# Substitutions in a minibinder against an Ideonella sulfotransferase family protein

The target is a sulfotransferase family protein from Ideonella, possibly a single domain of it.

Target sequence: MVEDAMAVFCERLRYLFFVNPLTGSQAITRTLMEQLHGELMPPEDVVRRGKVLARRQNTTPKMLLMAELLAKSEFDDLLKFTVVRNPFDLLVARFLKQGGVRPGDDAPEEGSGKAAGLSFSTWLNKTHEAMLSEQRESRAQLQYADQVDMVIRFEAQQAGFDEVLKRLGVKEPLRLYPDPEKPGPKTLDYRRFYGDEDVALVARLYAKTLSRFGYSFDSEKTA

Starting minibinder: GDKDATKTLILSDKDKRYTVTLKLDKDDLLTINIIIDKNGKTKRESFLVDADDEEYIQDALDDFLNFEQENKVFKGIRKLIKIMKKLLQ

Modelled complex:
Amino acid sequence: MVEDAMAVFCERLRYLFFVNPLTGSQAITRTLMEQLHGELMPPEDVVRRGKVLARRQNTTPKMLLMAELLAKSEFDDLLKFTVVRNPFDLLVARFLKQGGVRPGDDAPEEGSGKAAGLSFSTWLNKTHEAMLSEQRESRAQLQYADQVDMVIRFEAQQAGFDEVLKRLGVKEPLRLYPDPEKPGPKTLDYRRFYGDEDVALVARLYAKTLSRFGYSFDSEKTA
Amino acid sequence: GDKDATKTLILSDKDKRYTVTLKLDKDDLLTINIIIDKNGKTKRESFLVDADDEEYIQDALDDFLNFEQENKVFKGIRKLIKIMKKLLQ
Repeated sequence: MVEDAMAVFCERLRYLFFVNPLTGSQAITRTLMEQLHGELMPPEDVVRRGKVLARRQNTTPKMLLMAELLAKSEFDDLLKFTVVRNPFDLLVARFLKQGGVRPGDDAPEEGSGKAAGLSFSTWLNKTHEAMLSEQRESRAQLQYADQVDMVIRFEAQQAGFDEVLKRLGVKEPLRLYPDPEKPGPKTLDYRRFYGDEDVALVARLYAKTLSRFGYSFDSEKTA
Repeated sequence: GDKDATKTLILSDKDKRYTVTLKLDKDDLLTINIIIDKNGKTKRESFLVDADDEEYIQDALDDFLNFEQENKVFKGIRKLIKIMKKLLQ
């Protein structure tokens, strides 16, 4: 599944925010653009001689530098930040976005997407088949978190954003809208999707990301 | 003046043909071009990606391939990237 993963840039306030897909970054992006002069980076697709060389999606620190969208010296001068999310929760978000059905809910009459008609466990195994057959581990989210100065946790976005504002010298309190910590009517505990074997599988495949950010199945980072 | 490498993967499935062309430069910047031919009609997609971002590469394939084909194409892409990286050393 490909989705828009953009960067939000402000030269005057000297920040650069990288949108990690499926981390609920809409409220941060909106606030940066509406109240802190943020602009999309790149501002439009990069086209050369009629061919698209870069799109506004999948903007990581590495991609921005490799495509020369920003000079290294400018990149170094900015406060760079991104959002990370518990991999156990992120995989559920991906399953649902691909047409997966919540435990206890009825399947739609005609589901669409690669998860349609699949249990979470079946989808999980199918999605990771190549990784399992090759005995590889995921590097998910590291491409967004490498080379940044601050990491905001999806589970505590307002607190993380407040720290960014403090580092930027922004004294006005800015409340994220919509409140990313106030879930909608169908908010669901991701743990309900997992059986014990699923937990073990994801813990092994995502060990790098889990360790890097202190996530586990039952909790956020612990000290 | 940079050196790069190009490789092509072809997969056929019943009434569709997938042609995947990879172009990798020395900085791991990868262009993936996908051509899907079905009954004389073609669909084209192009992605510019970090060759090390396997999750994004797989997500880019999700829209075009069923699970079996995606896993085969993804494994093929990963093998070709390794070959191309060695050629560029």

Every structure and effect described here is a model's prediction, untested by experiment.

## Aspartate 50 to tyrosine, glutamate 70 to arginine

The binder's strand residue Asp50 lies against target Lys62 and Met63, forming a salt bridge with the lysine. Its helical Glu70 pairs with target Lys114.

Together, the substitutions are expected to reduce affinity sharply, so the starting design remains the reference, the best design so far. The model cannot place the variant reliably. Both lysines lose an acidic partner and Arg70 may repel Lys114, but the effects cannot be separated.

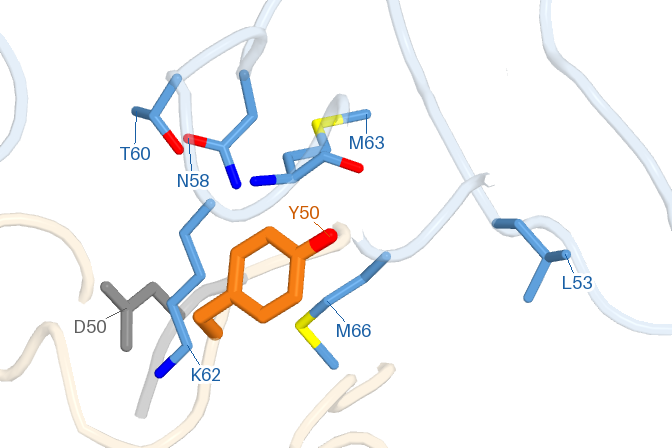
Aspartate 50 to tyrosine near target Lys62 and Met63, with the old side chain gray, the new one orange and target residues blue. The close-ups each come from a single predicted structure, whose polar contacts are dashed; the discussion ignores those that don't recur across predictions.

## Phenylalanine 47 to leucine, lysine 75 to tyrosine

In the binder, strand residue Phe47 grazes target Val2, and helical Lys75 rests on target Ala130.

Predicted affinity is essentially unchanged, and neither substitution is kept. Leu47 only brushes target Arg55 and Gln57, while Tyr75 finds no lasting partner. Both original side chains seem to contribute little here.

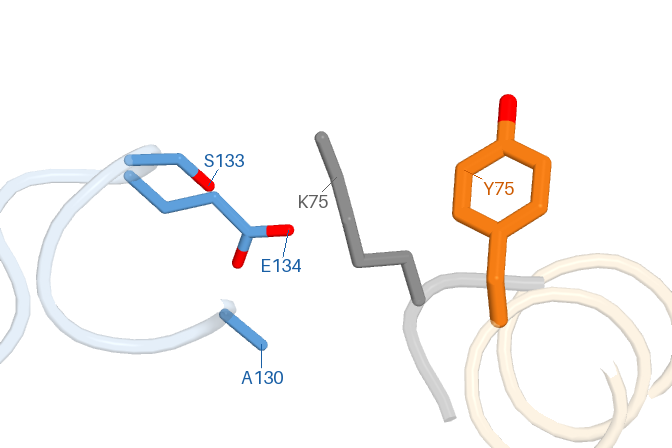
Lysine 75 to tyrosine, with target Ala130, Ser133 and Glu134.

## Aspartate 53 to leucine, phenylalanine 67 to leucine

Binder Asp53, in a loop, hydrogen-bonds to target Gln143. Phe67, in the binder's second helix, nestles among target Lys114, Leu118, Lys126 and Thr127.

This variant is far less likely to bind, by the model, and is discarded. No dependable arrangement emerges. Leucine may fill the ring's site poorly at 67, or be too nonpolar at 53.

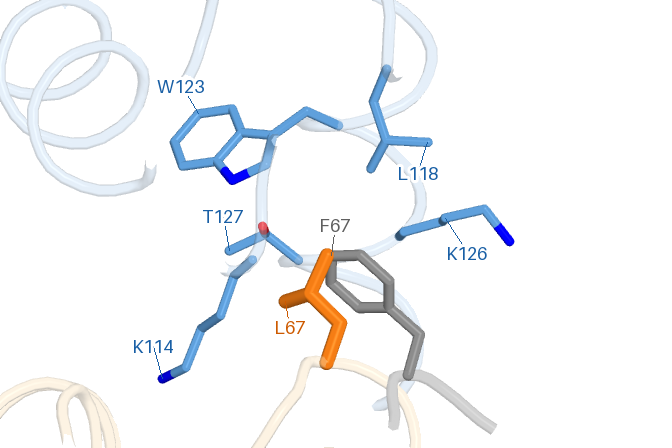
Phenylalanine 67 to leucine amid target Lys114, Leu118, Trp123, Lys126 and Thr127.

## Aspartate 27 to phenylalanine, arginine 78 to tryptophan

The binder's loop residue Asp27 just reaches target Met66. Its helical Arg78 forms a salt bridge with target Glu134 but also lies against the like-charged Arg136.

The pair is expected to enhance affinity and becomes the reference. The binder settles into a different position, with Phe27 against Met66, its backbone hydrogen-bonded to target Lys62, and Trp78 against Arg136. Binder Asp4 gains a salt bridge to target Lys51, while Asp52 loses one to Lys62. Covering methionine with a ring and relieving charge repulsion could both help, though neither substitution is tested alone.

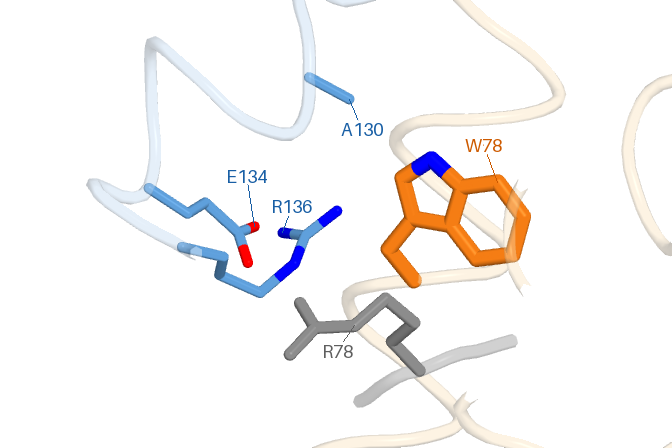
Arginine 78 to tryptophan beside target Ala130, Glu134 and Arg136.

## Aspartate 28 to serine, glutamate 55 to aspartate

Binder strand residue Asp28 skims target Lys62. Glu55, in the binder's first helix, leans on target Arg94 and hydrogen-bonds to Ser138 and Tyr206.

The combination is computed to be strongly unfavorable and is dropped. Its placement is uncertain. Aspartate keeps the charge at 55 but may be too short for those hydrogen bonds, and Ser28 could also contribute.

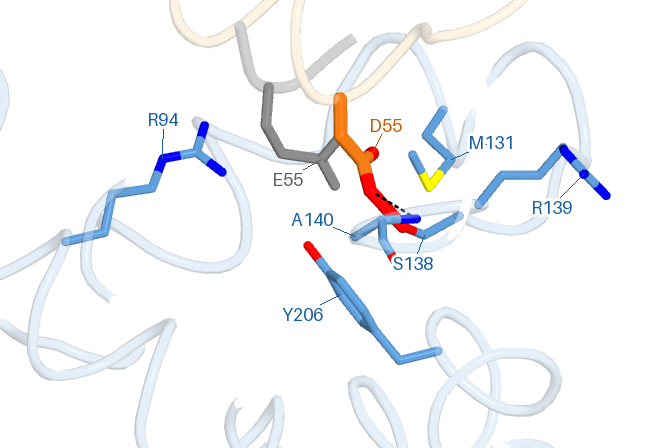
Glutamate 55 to aspartate, with target Arg94, Ser138, Ala140 and Tyr206.

## Glutamine 58 to methionine

From the binder's first helix, Gln58 hydrogen-bonds to target Arg94 and the backbone of Thr127.

This single substitution is expected to reduce affinity greatly, and the reference stands. Met58 still touches Thr127 but makes neither bond. Since the two side chains are similar in size, the missing amide probably explains the loss.

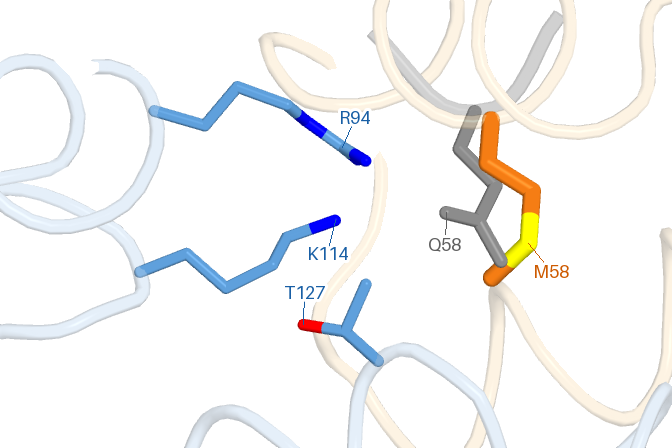
Glutamine 58 to methionine near target Arg94, Lys114 and Thr127.

## Phenylalanine 27 to methionine, threonine 31 to phenylalanine

Binder Phe27 covers target Met66 and bonds through its backbone to Lys62. On a binder strand, Thr31 lightly contacts target Lys51 and Val52.

By the model, binding becomes much less likely, so both substitutions are rejected. With no trustworthy complex to inspect, losing the ring at 27 and crowding at 31 are both plausible causes.

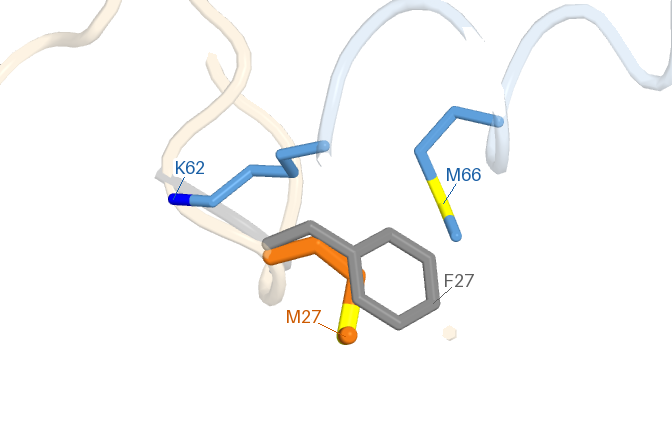
Phenylalanine 27 to methionine near target Lys62 and Met66, with the variant overlaid on the earlier design's pose.

## Asparagine 71 to isoleucine

Asn71, in the binder's second helix, hydrogen-bonds to target Glu129.

The substitution is computed to be roughly neutral and is not adopted. Ile71 rests against Glu129, and binder Phe67 gains contact with target Trp123, while binder Lys75 loses its salt bridge to Glu129. The new packing may offset the lost polar interactions.

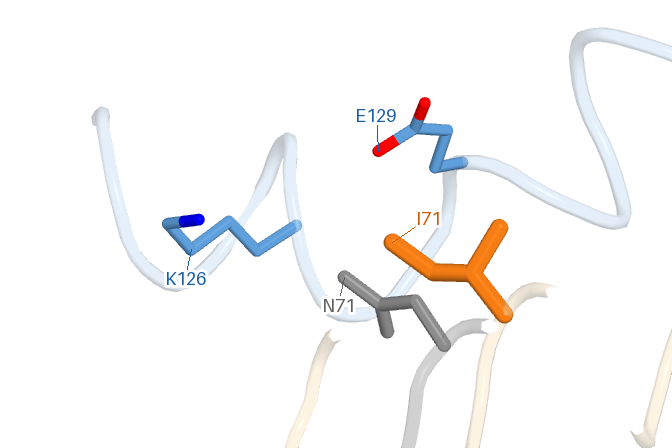
Asparagine 71 to isoleucine beside target Lys126 and Glu129.

## Valine 49 to tryptophan, aspartate 53 to phenylalanine

The binder's strand residue Val49 makes glancing contact with target Arg55 and Met63, and its Asp53 lies against target Gln143.

A steep drop in affinity is predicted, leaving the reference in place. The model finds no convincing fit, perhaps because the rings are too bulky. A nonpolar residue at 53 again accompanies a loss, but again with a second substitution present.

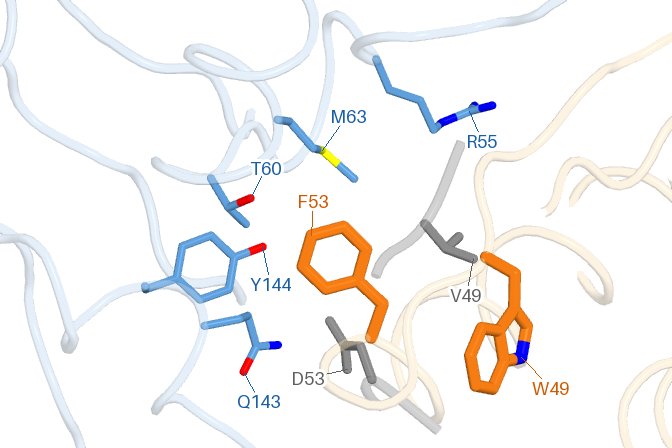
Valine 49 to tryptophan and aspartate 53 to phenylalanine, with target Arg55, Met63, Gln143 and Tyr144.

## Glutamate 70 to aspartate, lysine 75 to isoleucine

In the current reference, binder Glu70 only grazes target Lys114, and binder Lys75 forms a salt bridge with target Glu129.

The model rates this variant much less likely to bind, and it is set aside. Neither new residue holds a target contact, and binder Asp4 loses its bridge to target Lys51. These changes hardly explain so large an effect, since the Lys75 bridge also disappears in the neutral Ile71 variant.

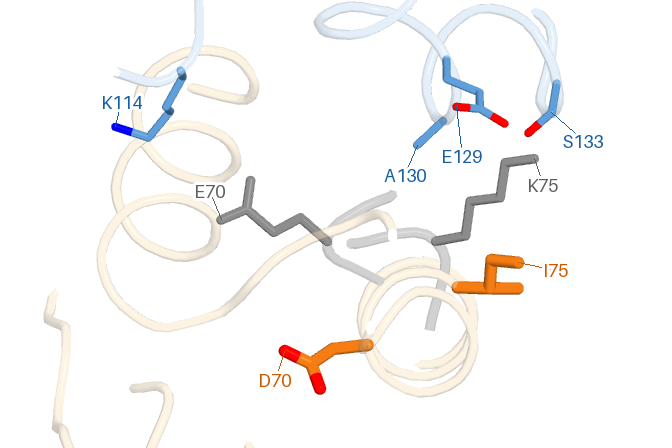
Glutamate 70 to aspartate and lysine 75 to isoleucine, with target Lys114, Glu129 and Ala130.

## Aspartate 52 to asparagine, glutamate 70 to aspartate

The binder's loop residue Asp52 forms a salt bridge with target Arg139 and hydrogen-bonds to Gln143. Binder Glu70 is at the edge of contact with target Lys114.

Expected affinity stays about level, so the reference is retained. Asn52 keeps only the contact with Arg139, and Asp70 again has no stable partner. The charge at 52 appears dispensable. Tolerance of Asp70 here points to Ile75, or the combination, as the previous variant's problem.

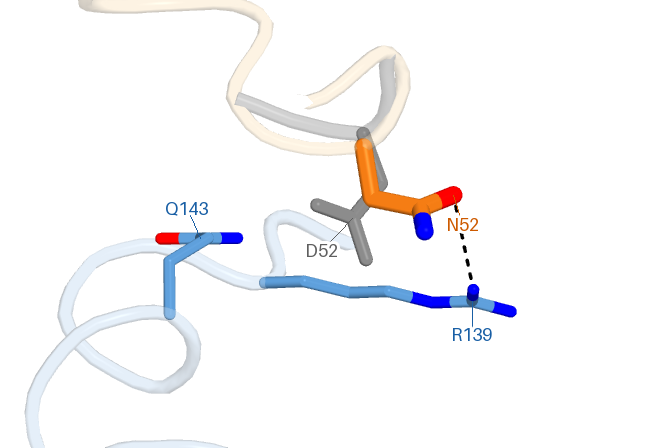
Aspartate 52 to asparagine beside target Arg139 and Gln143.

## Aspartate 13 to glutamate, tyrosine 56 to aspartate

Binder strand residue Asp13 has no regular target partner. Tyr56, in the binder's first helix, contacts target Pro21, Arg55 and Asn58 and hydrogen-bonds to the arginine.

The computed effect is negligible, and neither substitution carries forward. Glu13 remains unengaged, while Asp56 forms a salt bridge with Arg55 that may compensate for the ring's lost packing.

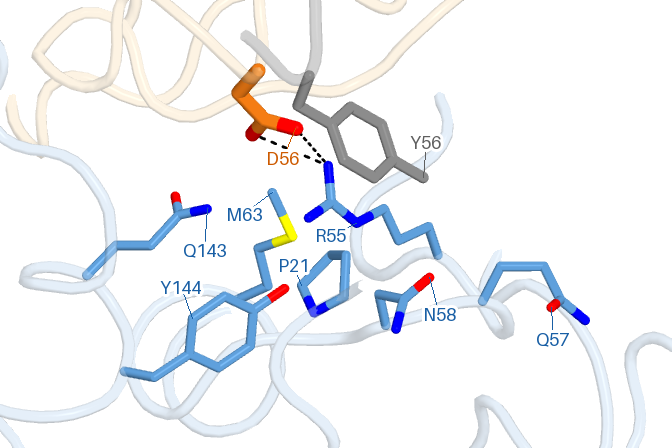
Tyrosine 56 to aspartate among target Pro21, Arg55, Gln57 and Asn58.

## Aspartate 52 to glycine, glutamate 55 to proline

Binder Asp52 engages target Arg139 and Gln143, while binder Glu55 touches target Arg94 and bonds to Ser138 and Tyr206.

These substitutions are computed to be highly unfavorable and are abandoned. The complex cannot be modelled with confidence. Proline lacks glutamate's bonding groups and may distort the helix, while glycine may loosen the preceding loop.

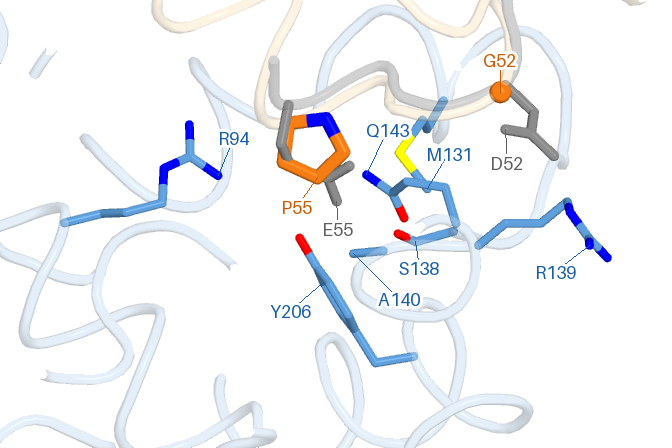
Aspartate 52 to glycine and glutamate 55 to proline, with target Arg94, Ser138, Arg139, Gln143 and Tyr206.

## Aspartate 4 to asparagine, aspartate 53 to glutamate

Both residues sit in binder loops, Asp4 pairing with target Lys51 and Asp53 touching target Gln143.

The variant is about as likely to bind as the reference, by the model, and does not replace it. Asn4 lets go of Lys51, while the longer Glu53 keeps Gln143 and forms a salt bridge with target Arg55. One charge pair may simply stand in for another.

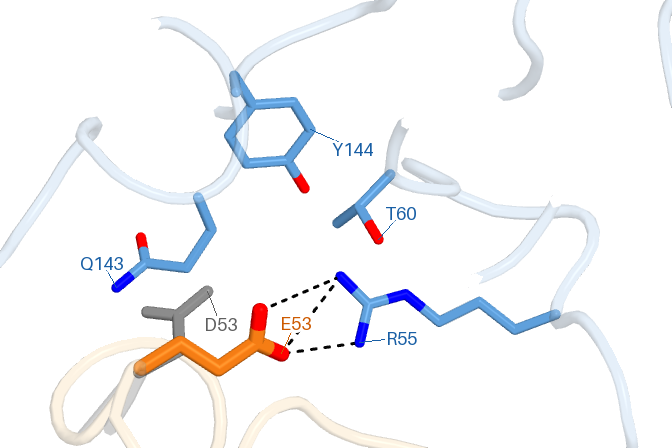
Aspartate 53 to glutamate near target Arg55, Gln143 and Tyr144.

## Leucine 48 to tryptophan, aspartate 52 to glutamine

The binder's strand residue Leu48 sits against target Val52, Leu53 and Met63, with a backbone hydrogen bond to Arg55. Binder Asp52 engages target Arg139 and Gln143.

Affinity is expected to fall substantially, and the reference is unchanged. The binder moves, with Trp48 adding contacts to target Gln57 and Ala67 and backbone bonds to Arg56 and Asn58. Gln52 merely brushes target Lys62 and Arg139, and binder Asp50 leaves Gln143. The large ring may gain its contacts by displacing its neighbors, although Gln52 could share responsibility.

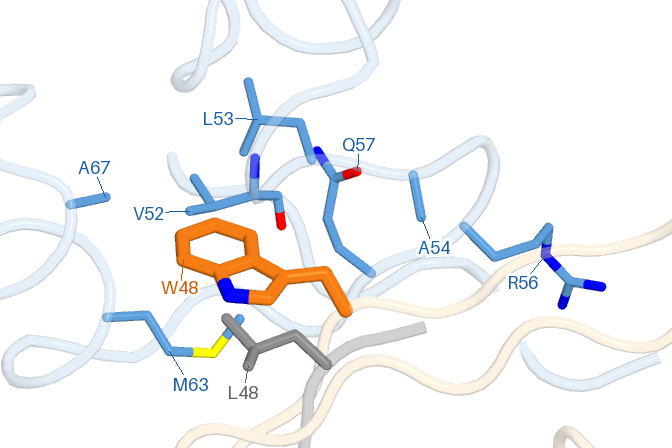
Leucine 48 to tryptophan, with target Val52, Leu53, Gln57, Met63 and Ala67.

## Glutamate 54 to tyrosine

Glu54, in the binder's first helix, lies against target Met131 and forms a salt bridge with Arg136.

This substitution is computed to be favorable, and the variant becomes the reference. Tyr54 gives up the bridge, keeps Met131 and hydrogen-bonds to the backbone of target Thr127. Binder Asp62 and the backbone of Leu65 gain hydrogen bonds to target Gln98 and Lys114, respectively. Tyrosine probably suits this spot by offering a ring to methionine and a hydroxyl to the backbone.

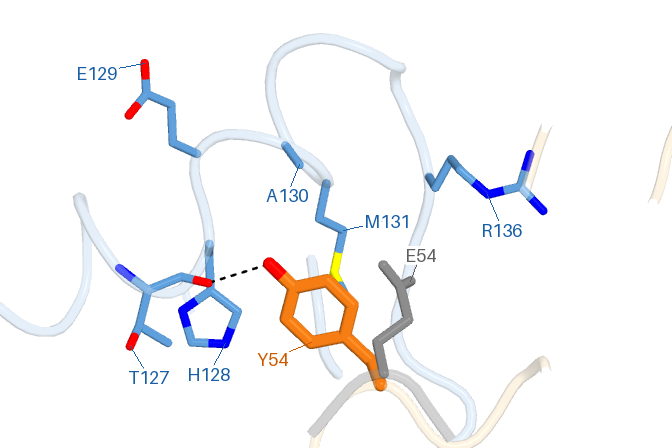
Glutamate 54 to tyrosine near target Thr127, Met131 and Arg136.

## Lysine 38 to glutamate, tyrosine 54 to proline

Binder strand residue Lys38 makes no persistent target contact, whereas binder Tyr54 engages target Thr127 and Met131.

The pair is expected to reduce affinity and is not kept. Neither new residue holds the target, and the binder repositions, pulling Phe27 away from target Lys62 and Met66. Proline is the likelier cause because it removes tyrosine's interactions, though Glu38 is not tested separately.

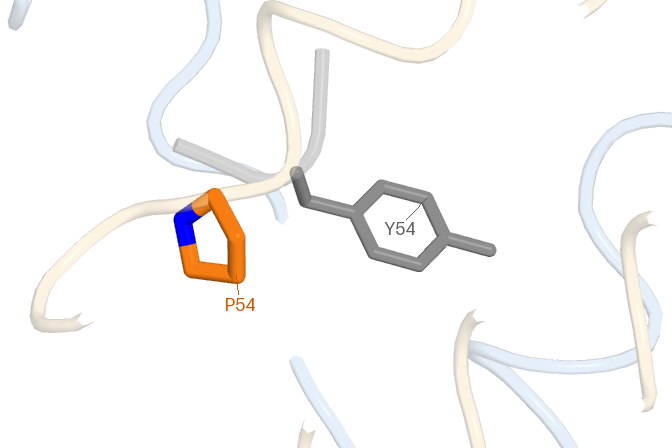
Tyrosine 54 to proline, with the old binder overlaid on the new pose and no target residue near enough to draw.

## The resulting design

The best design combines aspartate 27 to phenylalanine, glutamate 54 to tyrosine and arginine 78 to tryptophan. By the model, it is far more likely to bind than the starting design, and its interface is predicted with confidence.

Final sequence: GDKDATKTLILSDKDKRYTVTLKLDKFDLLTINIIIDKNGKTKRESFLVDADDYEYIQDALDDFLNFEQENKVFKGIWKLIKIMKKLLQ

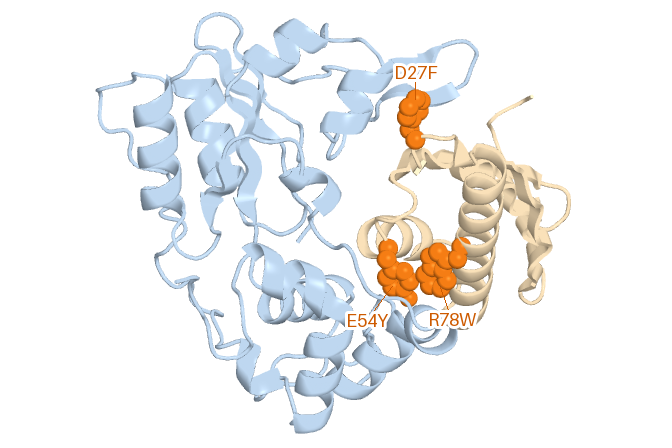
The whole final complex, with the target pale blue, the binder pale orange and side chains that differ from the start as orange spheres.

## What the target wants from a binder

The predictions favor aromatic binder residues at 27, against target Met66; at 54, against Met131 with a hydrogen bond to Thr127; and at 78, against Ala130, Glu134 and Arg136. Support for tyrosine 54 is direct, while the other two share their evidence. Binder Leu29 and Leu48 supply nonpolar contact around target Met63, and Phe67 does so near target Leu118.

Among polar binder residues, the model most clearly favors Gln58, bonded to target Arg94 and Thr127. Paired substitutions also suggest keeping Glu55 for target Ser138 and Tyr206, Asp50 for target Lys62, and an acidic residue at 53. Binder positions 52, 56 and 71 tolerate asparagine, aspartate and isoleucine, respectively, without predicted gain.

The predictions argue against replacing the amide at 58 with a nonpolar group and, less conclusively, against proline at 54 or 55, arginine at 70, isoleucine at 75, and large rings at 31 or 48 to 50. They favor added bulk only where it fits without displacing the existing hydrogen bonds.